# Fitting a helical minibinder to a bacterial DUF3304 protein

How can a helix grip a surface that mixes exposed aromatic rings, glycine-rich strands and charged side chains? Glycines offer little besides backbone to pack against, while charged groups give up favorable contact with water when a partner covers them. This is the problem posed by our target, a bacterial DUF3304 domain-containing protein.

Target sequence: MIDTMKRHWLKLLGAALMGGCAQAQPAGRAVTTVTFNYTDRYLGDIAVDGAWTGGADAFGMGGGAEGLLAPSDPSRKAVLHVRWVVADIYDVASNTYSRRPDEPRTAEVPVAWPYPTSPGYLVLHFYPDGHVEAELEADRPKRRIPPPPGYHR

Starting binder: DDEFEEEVEELMKELLEEYFKSGDRDKGKIYREFQFEFKEKFGDVDDDDKIKFAKLFLKLYKEFKKLFEQ

This is the structural model for those sequences.
């Protein structure tokens, strides 16, 4: 029973992560959300058009909980409604968080052009000044900004 | 590995049970506490596991929500 649940769980996660069904499925199919947090704050309760994607550690990565349909109409620029909470402050030197009151945020985030032919991922980038950028990627996304010096791995 | 994943799932269930019994059912808050406890016990989560954990947590959260409804 535990083995069967783990295999089922791994199969579902693997299919979503790899975007392996993208070539067998038309454009506009589910994509895996990935969030990159370039701030020193924990970003919690992240949701894109109502689809919850978890949270992202300071200078870290998150995403993936609920799937989204990729925007498919090349003549219309998709705009995402993104909500999140700015929370605890991370101190690189001590590798610890200090508690702060939760600060709810929202943004209307356009999805950058051009769209890839077989998108597997919807990627959000959260910047220190508070703005958010989004794009579709065919392959596993990479962070744009390396973690700060002294960041523990 | 399978034993580690079971330990992670058990941590999620323990936190969900604690918070649901207390009446605090804020999904984002509970997941944040899970991530903080995970980091304390096991260190940083590998990036490949972060998506897997968020999916597992959401599944468990929905199950607890059903269990605690009338």
């Amino acid at each position: 029973m535990i083995d069967t649940m783990k295999r089922h769980w791994l199969k579902l996660l693997g299919a979503a992560l790899m975007g392996g069904c993208a070539q067998a499925q038309p454009a506009g199919r589910a994509v895996t959300t990935v969030t990159f947090n370039y701030t020193d704050r924990y970003l919690g309760d992240i949701a894109v058009d109502g689809a919850w994607t978890g949270g992202a550690d300071a200078f870290g990565m998150g995403g993936g909980a609920e799937g989204l349909l990729a925007p498919s109409d090349p003549s219309r620029k998709a705009v995402l409604h993104v909500r999140w909470v700015v929370a605890d402050i991370y101190d690189v030197a001590s590798n610890t968080y200090s508690r702060r009151p939760d600060e709810p945020r929202t943004a209307e985030v356009p999805v950058a052009w051009p769209y890839p032919t077989s998108p597997g991922y919807l990627v959000l980038h959260f910047y220190p000044d508070g703005h958010v950028e989004a794009e579709l990627e065919a392959d596993r996304p990479k962070r744009r900004i390396p973690p700060p010096p002294g960041y523990h791995r | 590995d399978d034993e580690f994943e079971e330990e992670v799932e058990e941590l999620m269930k323990e936190l969900l049970e604690e918070y649901f019994k207390s009446g605090d059912r804020d999904k984002g808050k509970i997941y944040r506490e899970f991530q903080f406890e995970f980091k304390e016990k096991f260190g940083d989560v590998d990036d490949d596991d972060k998506i897997k954990f968020a999916k597992l947590f959401l599944k468990l959260y929905k199950e607890f929500k059903k269990l605690f409804e009338q």

All structures and outcomes here are a structural model's predictions, plausible but untested by experiment. Each variant is built on and compared with the reference, the best design so far. Mutations are always in the binder, whose helices 2 and 3 face the target.

## The surface around target Trp52 and Tyr42

The first variant changes lysine 27 to arginine, glutamine 35 to histidine and lysine 55 to isoleucine. Predicted affinity is lower. Arg27 still lies against target Trp52 but brings its positive charge near target Arg83. His35 trades a hydrogen bond to target Tyr42 for one to Asp57, and helix 3 loses its packing on target Ala65. No single mutation can be blamed.

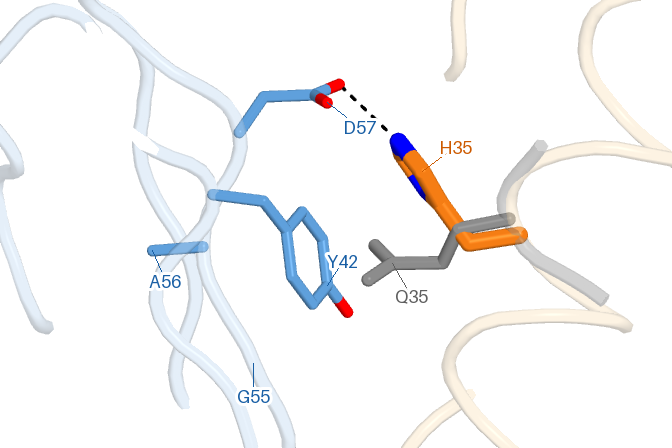
Glutamine 35 to histidine near target Tyr42 and Asp57, with the old side chain gray, the new one orange and target residues blue. In every panel, a dashed line is a polar contact in that particular model; some don't hold up in repeat predictions, and the text doesn't count them.

Next come lysine 27 to methionine, tyrosine 31 to histidine and lysine 55 to phenylalanine. Predicted binding is greatly reduced. Met27 and His31 keep the contacts with target Trp52, His31 adds a hydrogen bond to the target's Gly55 backbone, and Phe55 reaches target Thr32. However, the binder shifts, and its Lys39 and Ile51 lose contacts. The local gains apparently cannot offset a poorer overall fit.

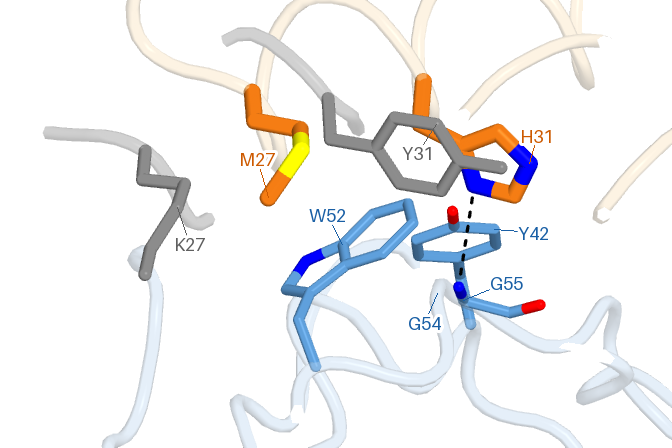
Tyrosine 31 to histidine and lysine 27 to methionine, with target Tyr42, Trp52, Gly54 and Gly55.

Changing glycine 28 to glutamine is computed to be strongly unfavorable. The glycine only grazes target Asp45, whereas glutamine hydrogen-bonds to target Tyr42, Trp52 and the Asp45 backbone. Meanwhile, binder Arg32 loses its packing on target Ala87 and its salt bridge to Asp102. The added bulk probably crowds a spot where helix 2 needs to approach closely.

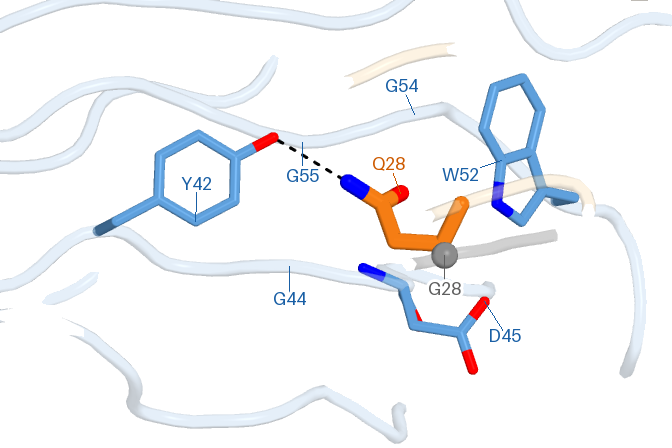
Glycine 28 to glutamine among target Tyr42, Gly44, Asp45 and Trp52.

With glycine 43 to alanine, in the loop after helix 2, predicted binding is essentially unchanged. The glycine has no lasting target contact, and the alanine only brushes target His152 and Arg153. The binder shifts, its Lys39 exchanging target Asn95 for Tyr90 and Tyr151, with no net benefit.

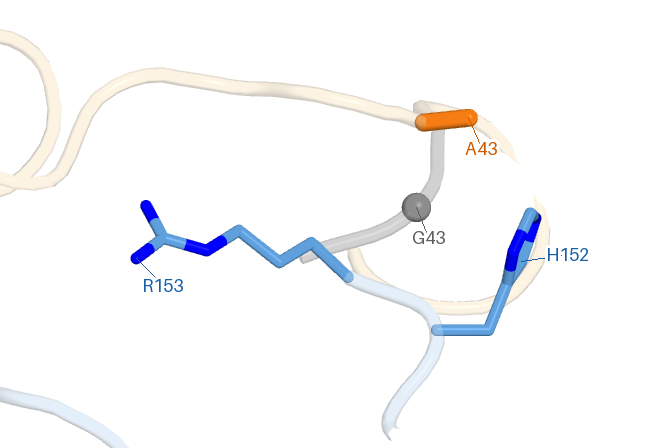
Glycine 43 to alanine beside target His152 and Arg153, with the old binder overlaid on the new pose.

Tyrosine 31 to arginine gives much lower predicted affinity. The tyrosine ring rests on target Trp52 and Gly54; with arginine, the model finds no reliable placement for the binder. A flexible, charged chain is probably a poor substitute for a broad ring on this flat patch.

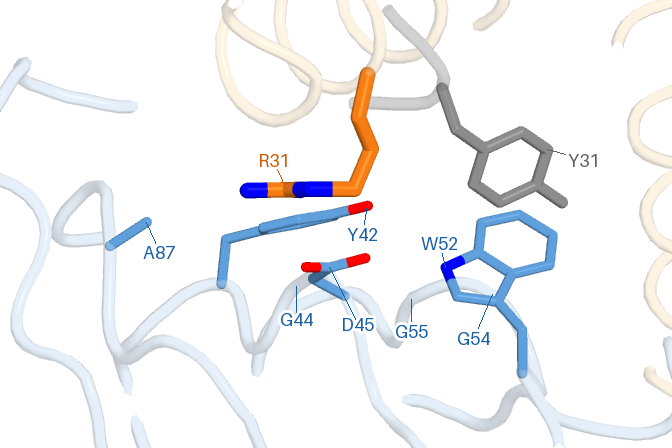
Tyrosine 31 to arginine near target Trp52 and Gly54, with the variant overlaid on the reference pose.

## Along both contact helices

On helix 3, alanine 54 to threonine leaves predicted affinity about level. Alanine packs on target Ala65, while threonine touches target Trp52, Thr53 and Gly64 and hydrogen-bonds to the Gly63 backbone. Binder Lys55 and Leu58 come away from target Ala65, so the gains and losses may cancel.

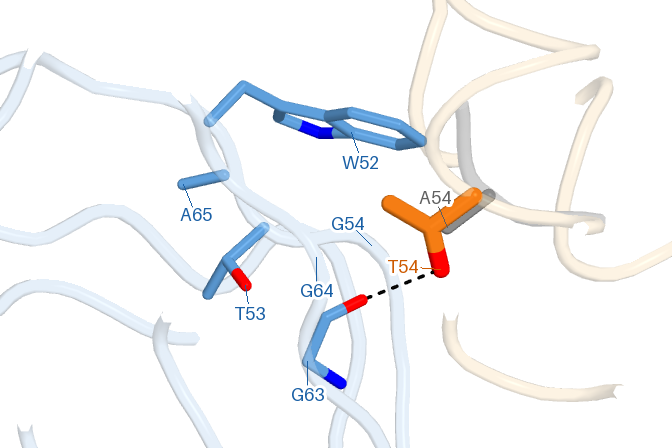
Alanine 54 to threonine with target Trp52, Thr53, Gly63, Gly64 and Ala65.

A variant combining arginine 32 to valine, phenylalanine 36 to isoleucine and alanine 54 to isoleucine is computed to be highly unfavorable. Its placement is too uncertain to read new contacts. Valine cannot replace Arg32's salt bridges to target Asp88 and Asp102, and isoleucine lacks the ring that Phe36 lays against target Tyr42 and Tyr97. Either loss could matter, as could bulk at position 54.

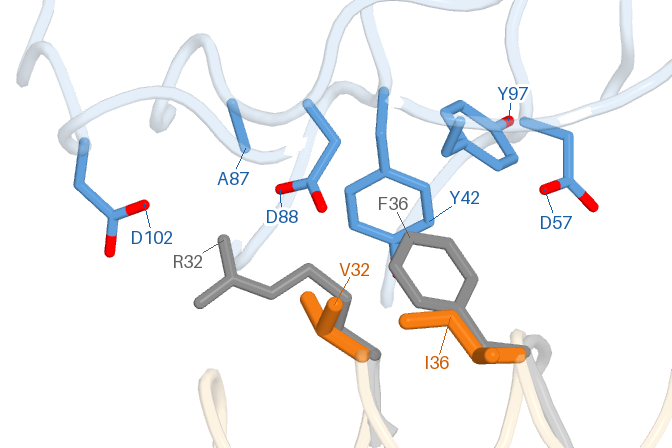
Arginine 32 to valine and phenylalanine 36 to isoleucine near target Tyr42, Asp88, Tyr97 and Asp102, overlaid on the reference pose.

For glutamate 5 to glycine, tyrosine 31 to lysine and leucine 58 to isoleucine, predicted binding is sharply reduced. Again no dependable complex emerges. Losing the Tyr31 ring is the natural suspect, given the arginine result. Glycine could also loosen helix 1, and isoleucine may disturb Leu58's packing on target Trp52, Ala65 and Glu66.

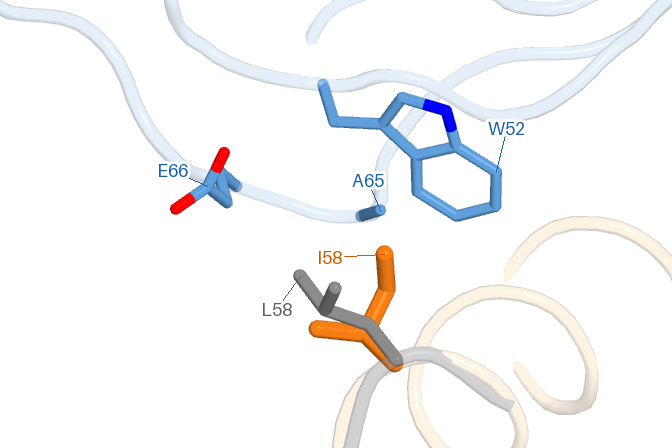
Leucine 58 to isoleucine near target Trp52, Ala65 and Glu66, overlaid on the reference pose.

Together, arginine 32 to lysine, lysine 39 to arginine and phenylalanine 57 to tryptophan leave predicted binding roughly unchanged. In a shifted pose, Lys32 keeps target Tyr42 and the Asp88 salt bridge but loses Ala87 and Asp102. Arg39 adds a hydrogen bond to target Tyr90, while Trp57 retains only a glancing contact with target Trp52. The Asp102 bridge thus seems dispensable, at least in this combination.

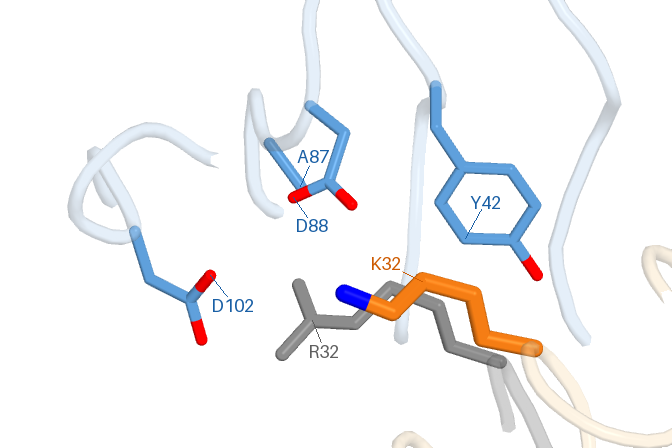
Arginine 32 to lysine with target Tyr42, Ala87, Asp88 and Asp102.

Glutamate 5 to methionine makes no appreciable difference to predicted affinity. This is unsurprising, since neither side chain keeps contact with the target from helix 1.

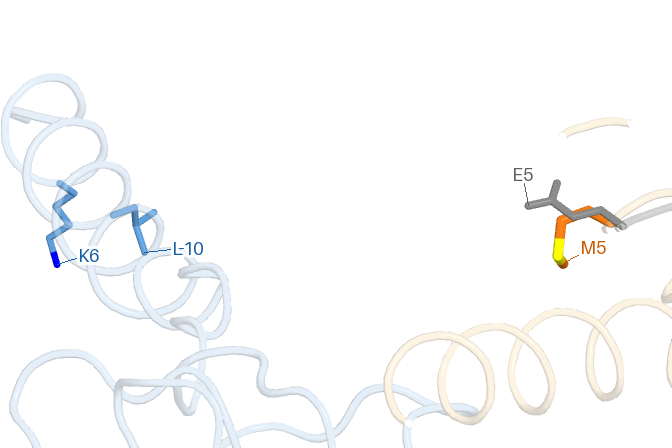
Glutamate 5 to methionine, with target Lys6 and Leu10.

The next variant has phenylalanine 36 to leucine, phenylalanine 53 to tyrosine and phenylalanine 57 to leucine. Its predicted affinity is far lower, and the model cannot settle on a pose. The leucines remove rings that meet target Tyr42 and Tyr97 (position 36) and Trp52 (position 57). Phe53 makes no persistent target contact, so its new hydroxyl might act on the binder's own fold. These effects cannot be separated.

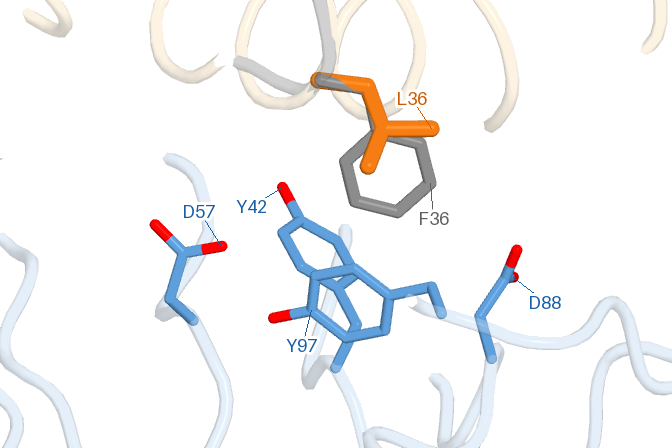
Phenylalanine 36 to leucine near target Tyr42, Asp88 and Tyr97, overlaid on the reference pose.

## Around target Met61 and Arg153

With lysine 50 to isoleucine, predicted binding is improved. Lysine already packs on target Met61; isoleucine keeps that contact and adds Gly62, although binder Lys55 leaves target Gly64. A compact hydrocarbon probably suits the methionine and exposed backbone better, with no charge to keep hydrated. This variant becomes the reference.

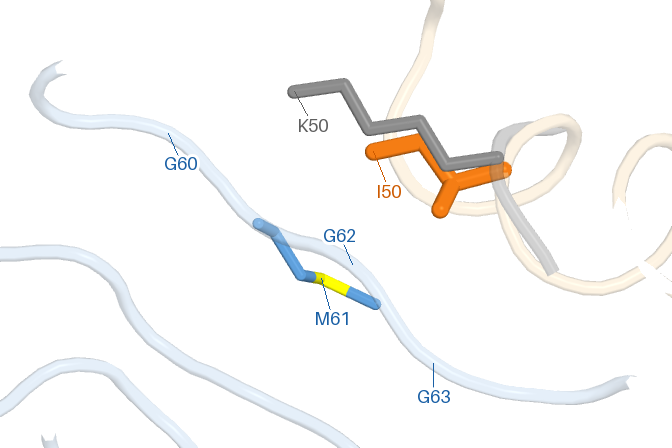
Lysine 50 to isoleucine beside target Gly60, Met61, Gly62 and Gly63.

Glycine 43 to alanine, now alongside Ile50, leaves predicted affinity much the same. The added methyl just reaches target Arg153. Binder Lys39 gains target Tyr90 and the His152 backbone, but binder Asp44 loses Arg153 and Ile50 loses Gly62. The mutation is not kept.

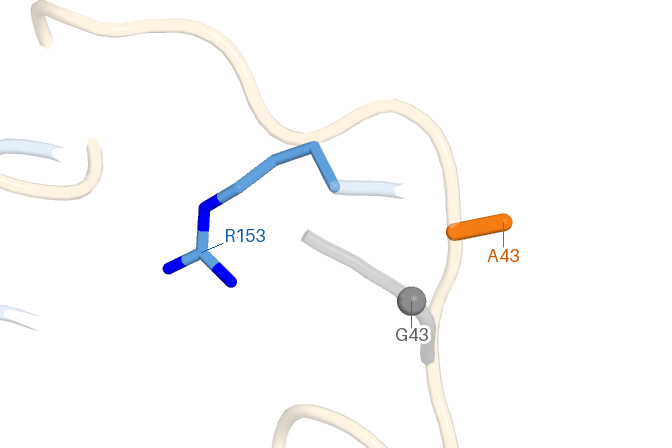
Glycine 43 to alanine near target Arg153, with the old binder overlaid on the new pose.

## Target Asp88, Asp57 and the strand near Gly64

Combining serine 22 to alanine, lysine 27 to arginine and phenylalanine 36 to tyrosine is computed to be very unfavorable. Position 22 stays off the interface, and Arg27 largely withdraws from target Trp52. Tyr36 hydrogen-bonds to target Asp88, but the binder shifts and its Arg32 loses the salt bridge to that aspartate. This loss may be costly, though its cause is not isolated.

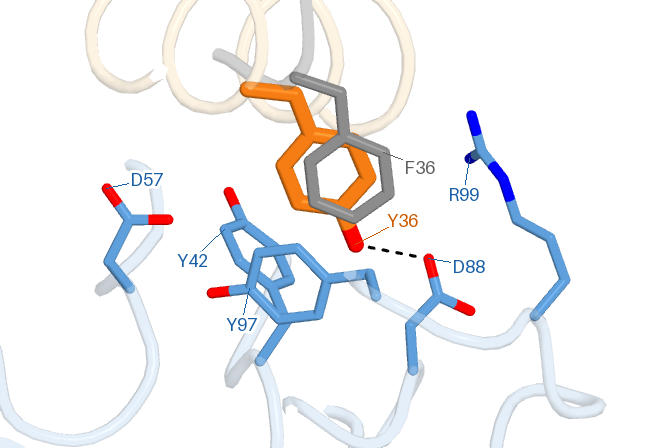
Phenylalanine 36 to tyrosine with target Tyr42, Asp88, Tyr97 and Arg99.

After lysine 55 to arginine, predicted binding is practically unchanged. Where lysine skims target Ala65, arginine packs on it and hydrogen-bonds to target Thr32. Losses elsewhere, including binder Asp47's salt bridge to target Arg153, may offset this.

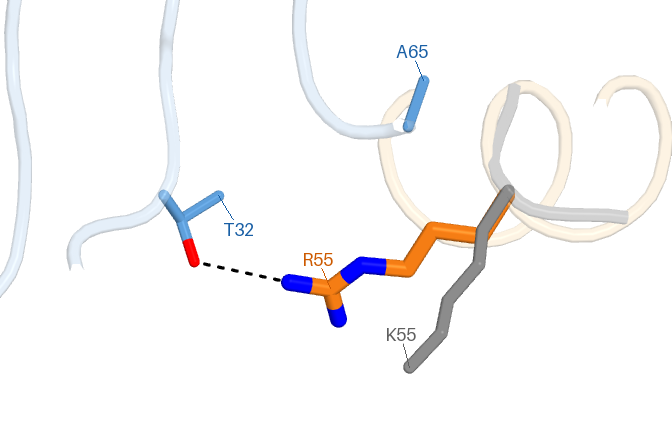
Lysine 55 to arginine with target Thr32 and Ala65.

Another variant joins glutamine 35 to histidine, phenylalanine 36 to tyrosine and leucine 58 to asparagine. Predicted affinity is higher. His35 preserves the hydrogen bond to target Tyr42 and adds packing on Asp57, which also gains a salt bridge from binder Lys39. Tyr36 keeps the ring contacts, reaches target Arg99 and hydrogen-bonds to Asp88, this time without displacing binder Arg32. Asn58 retains only target Trp52.

His35 and Tyr36 each appeared in a poorer variant, so context evidently matters and the credit belongs to the combination. All three mutations enter the reference.

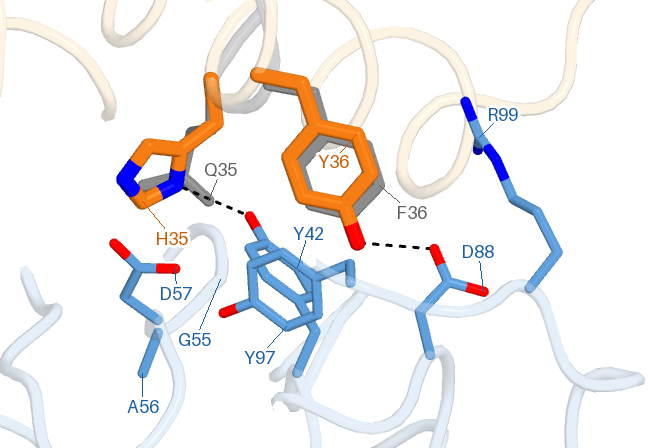
Phenylalanine 36 to tyrosine and glutamine 35 to histidine, with target Tyr42, Asp57, Asp88, Tyr97 and Arg99.

Aspartate 24 to isoleucine, lysine 27 to arginine and lysine 55 to isoleucine together leave predicted affinity about where it was. Position 24 remains off the interface, and Arg27 packs on target Trp52, again near Arg83. Ile55 keeps target Gly64 but gives up the salt bridge to Glu66, which therefore seems to contribute little. The reference stands.

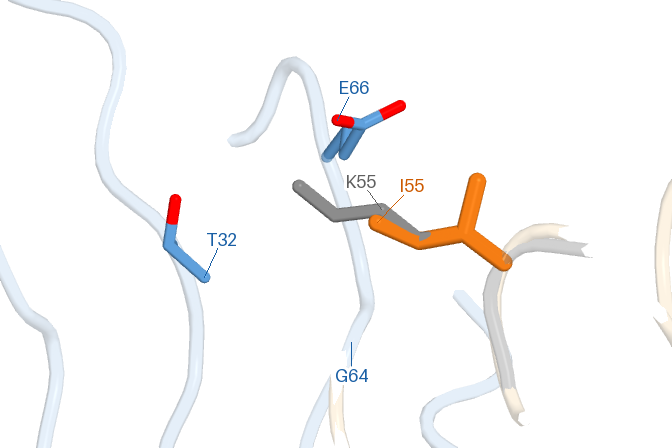
Lysine 55 to isoleucine with target Thr32, Gly64 and Glu66.

## What the site asks of a binder

The best design carries His35, Tyr36, Ile50 and Asn58. Its interface is modelled with confidence, and its predicted affinity is higher than the starting binder's.

Final binder: DDEFEEEVEELMKELLEEYFKSGDRDKGKIYREFHYEFKEKFGDVDDDDIIKFAKLFNKLYKEFKKLFEQ

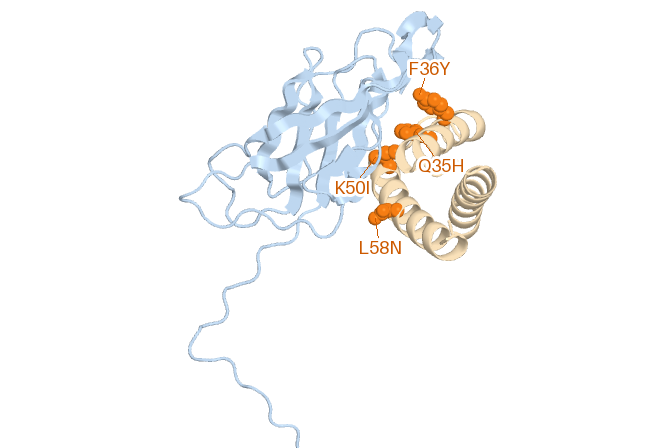
The final complex, with the target pale blue, the binder pale orange and side chains that differ from the start as orange spheres.

On helix 2, the predictions favor tyrosine at 31 against target Trp52 and Gly54, a positive side chain at 32 paired with target Asp88, and an aromatic ring at 36 against target Tyr42 and Tyr97. Tyrosine at 36 is favored in company with His35 and Asn58. On helix 3, they favor nonpolar isoleucine at 50 against target Met61, with Phe57 retained beside target Trp52.

The modest substitutions tested alone at binder positions 5, 43, 54 and 55 make little predicted difference. The predictions argue against a long side chain at 28, a flexible positive one at 31, and combinations that strip the rings from 36 and 57. They also discourage pursuing new hydrogen bonds at the expense of the way the helices sit on the target.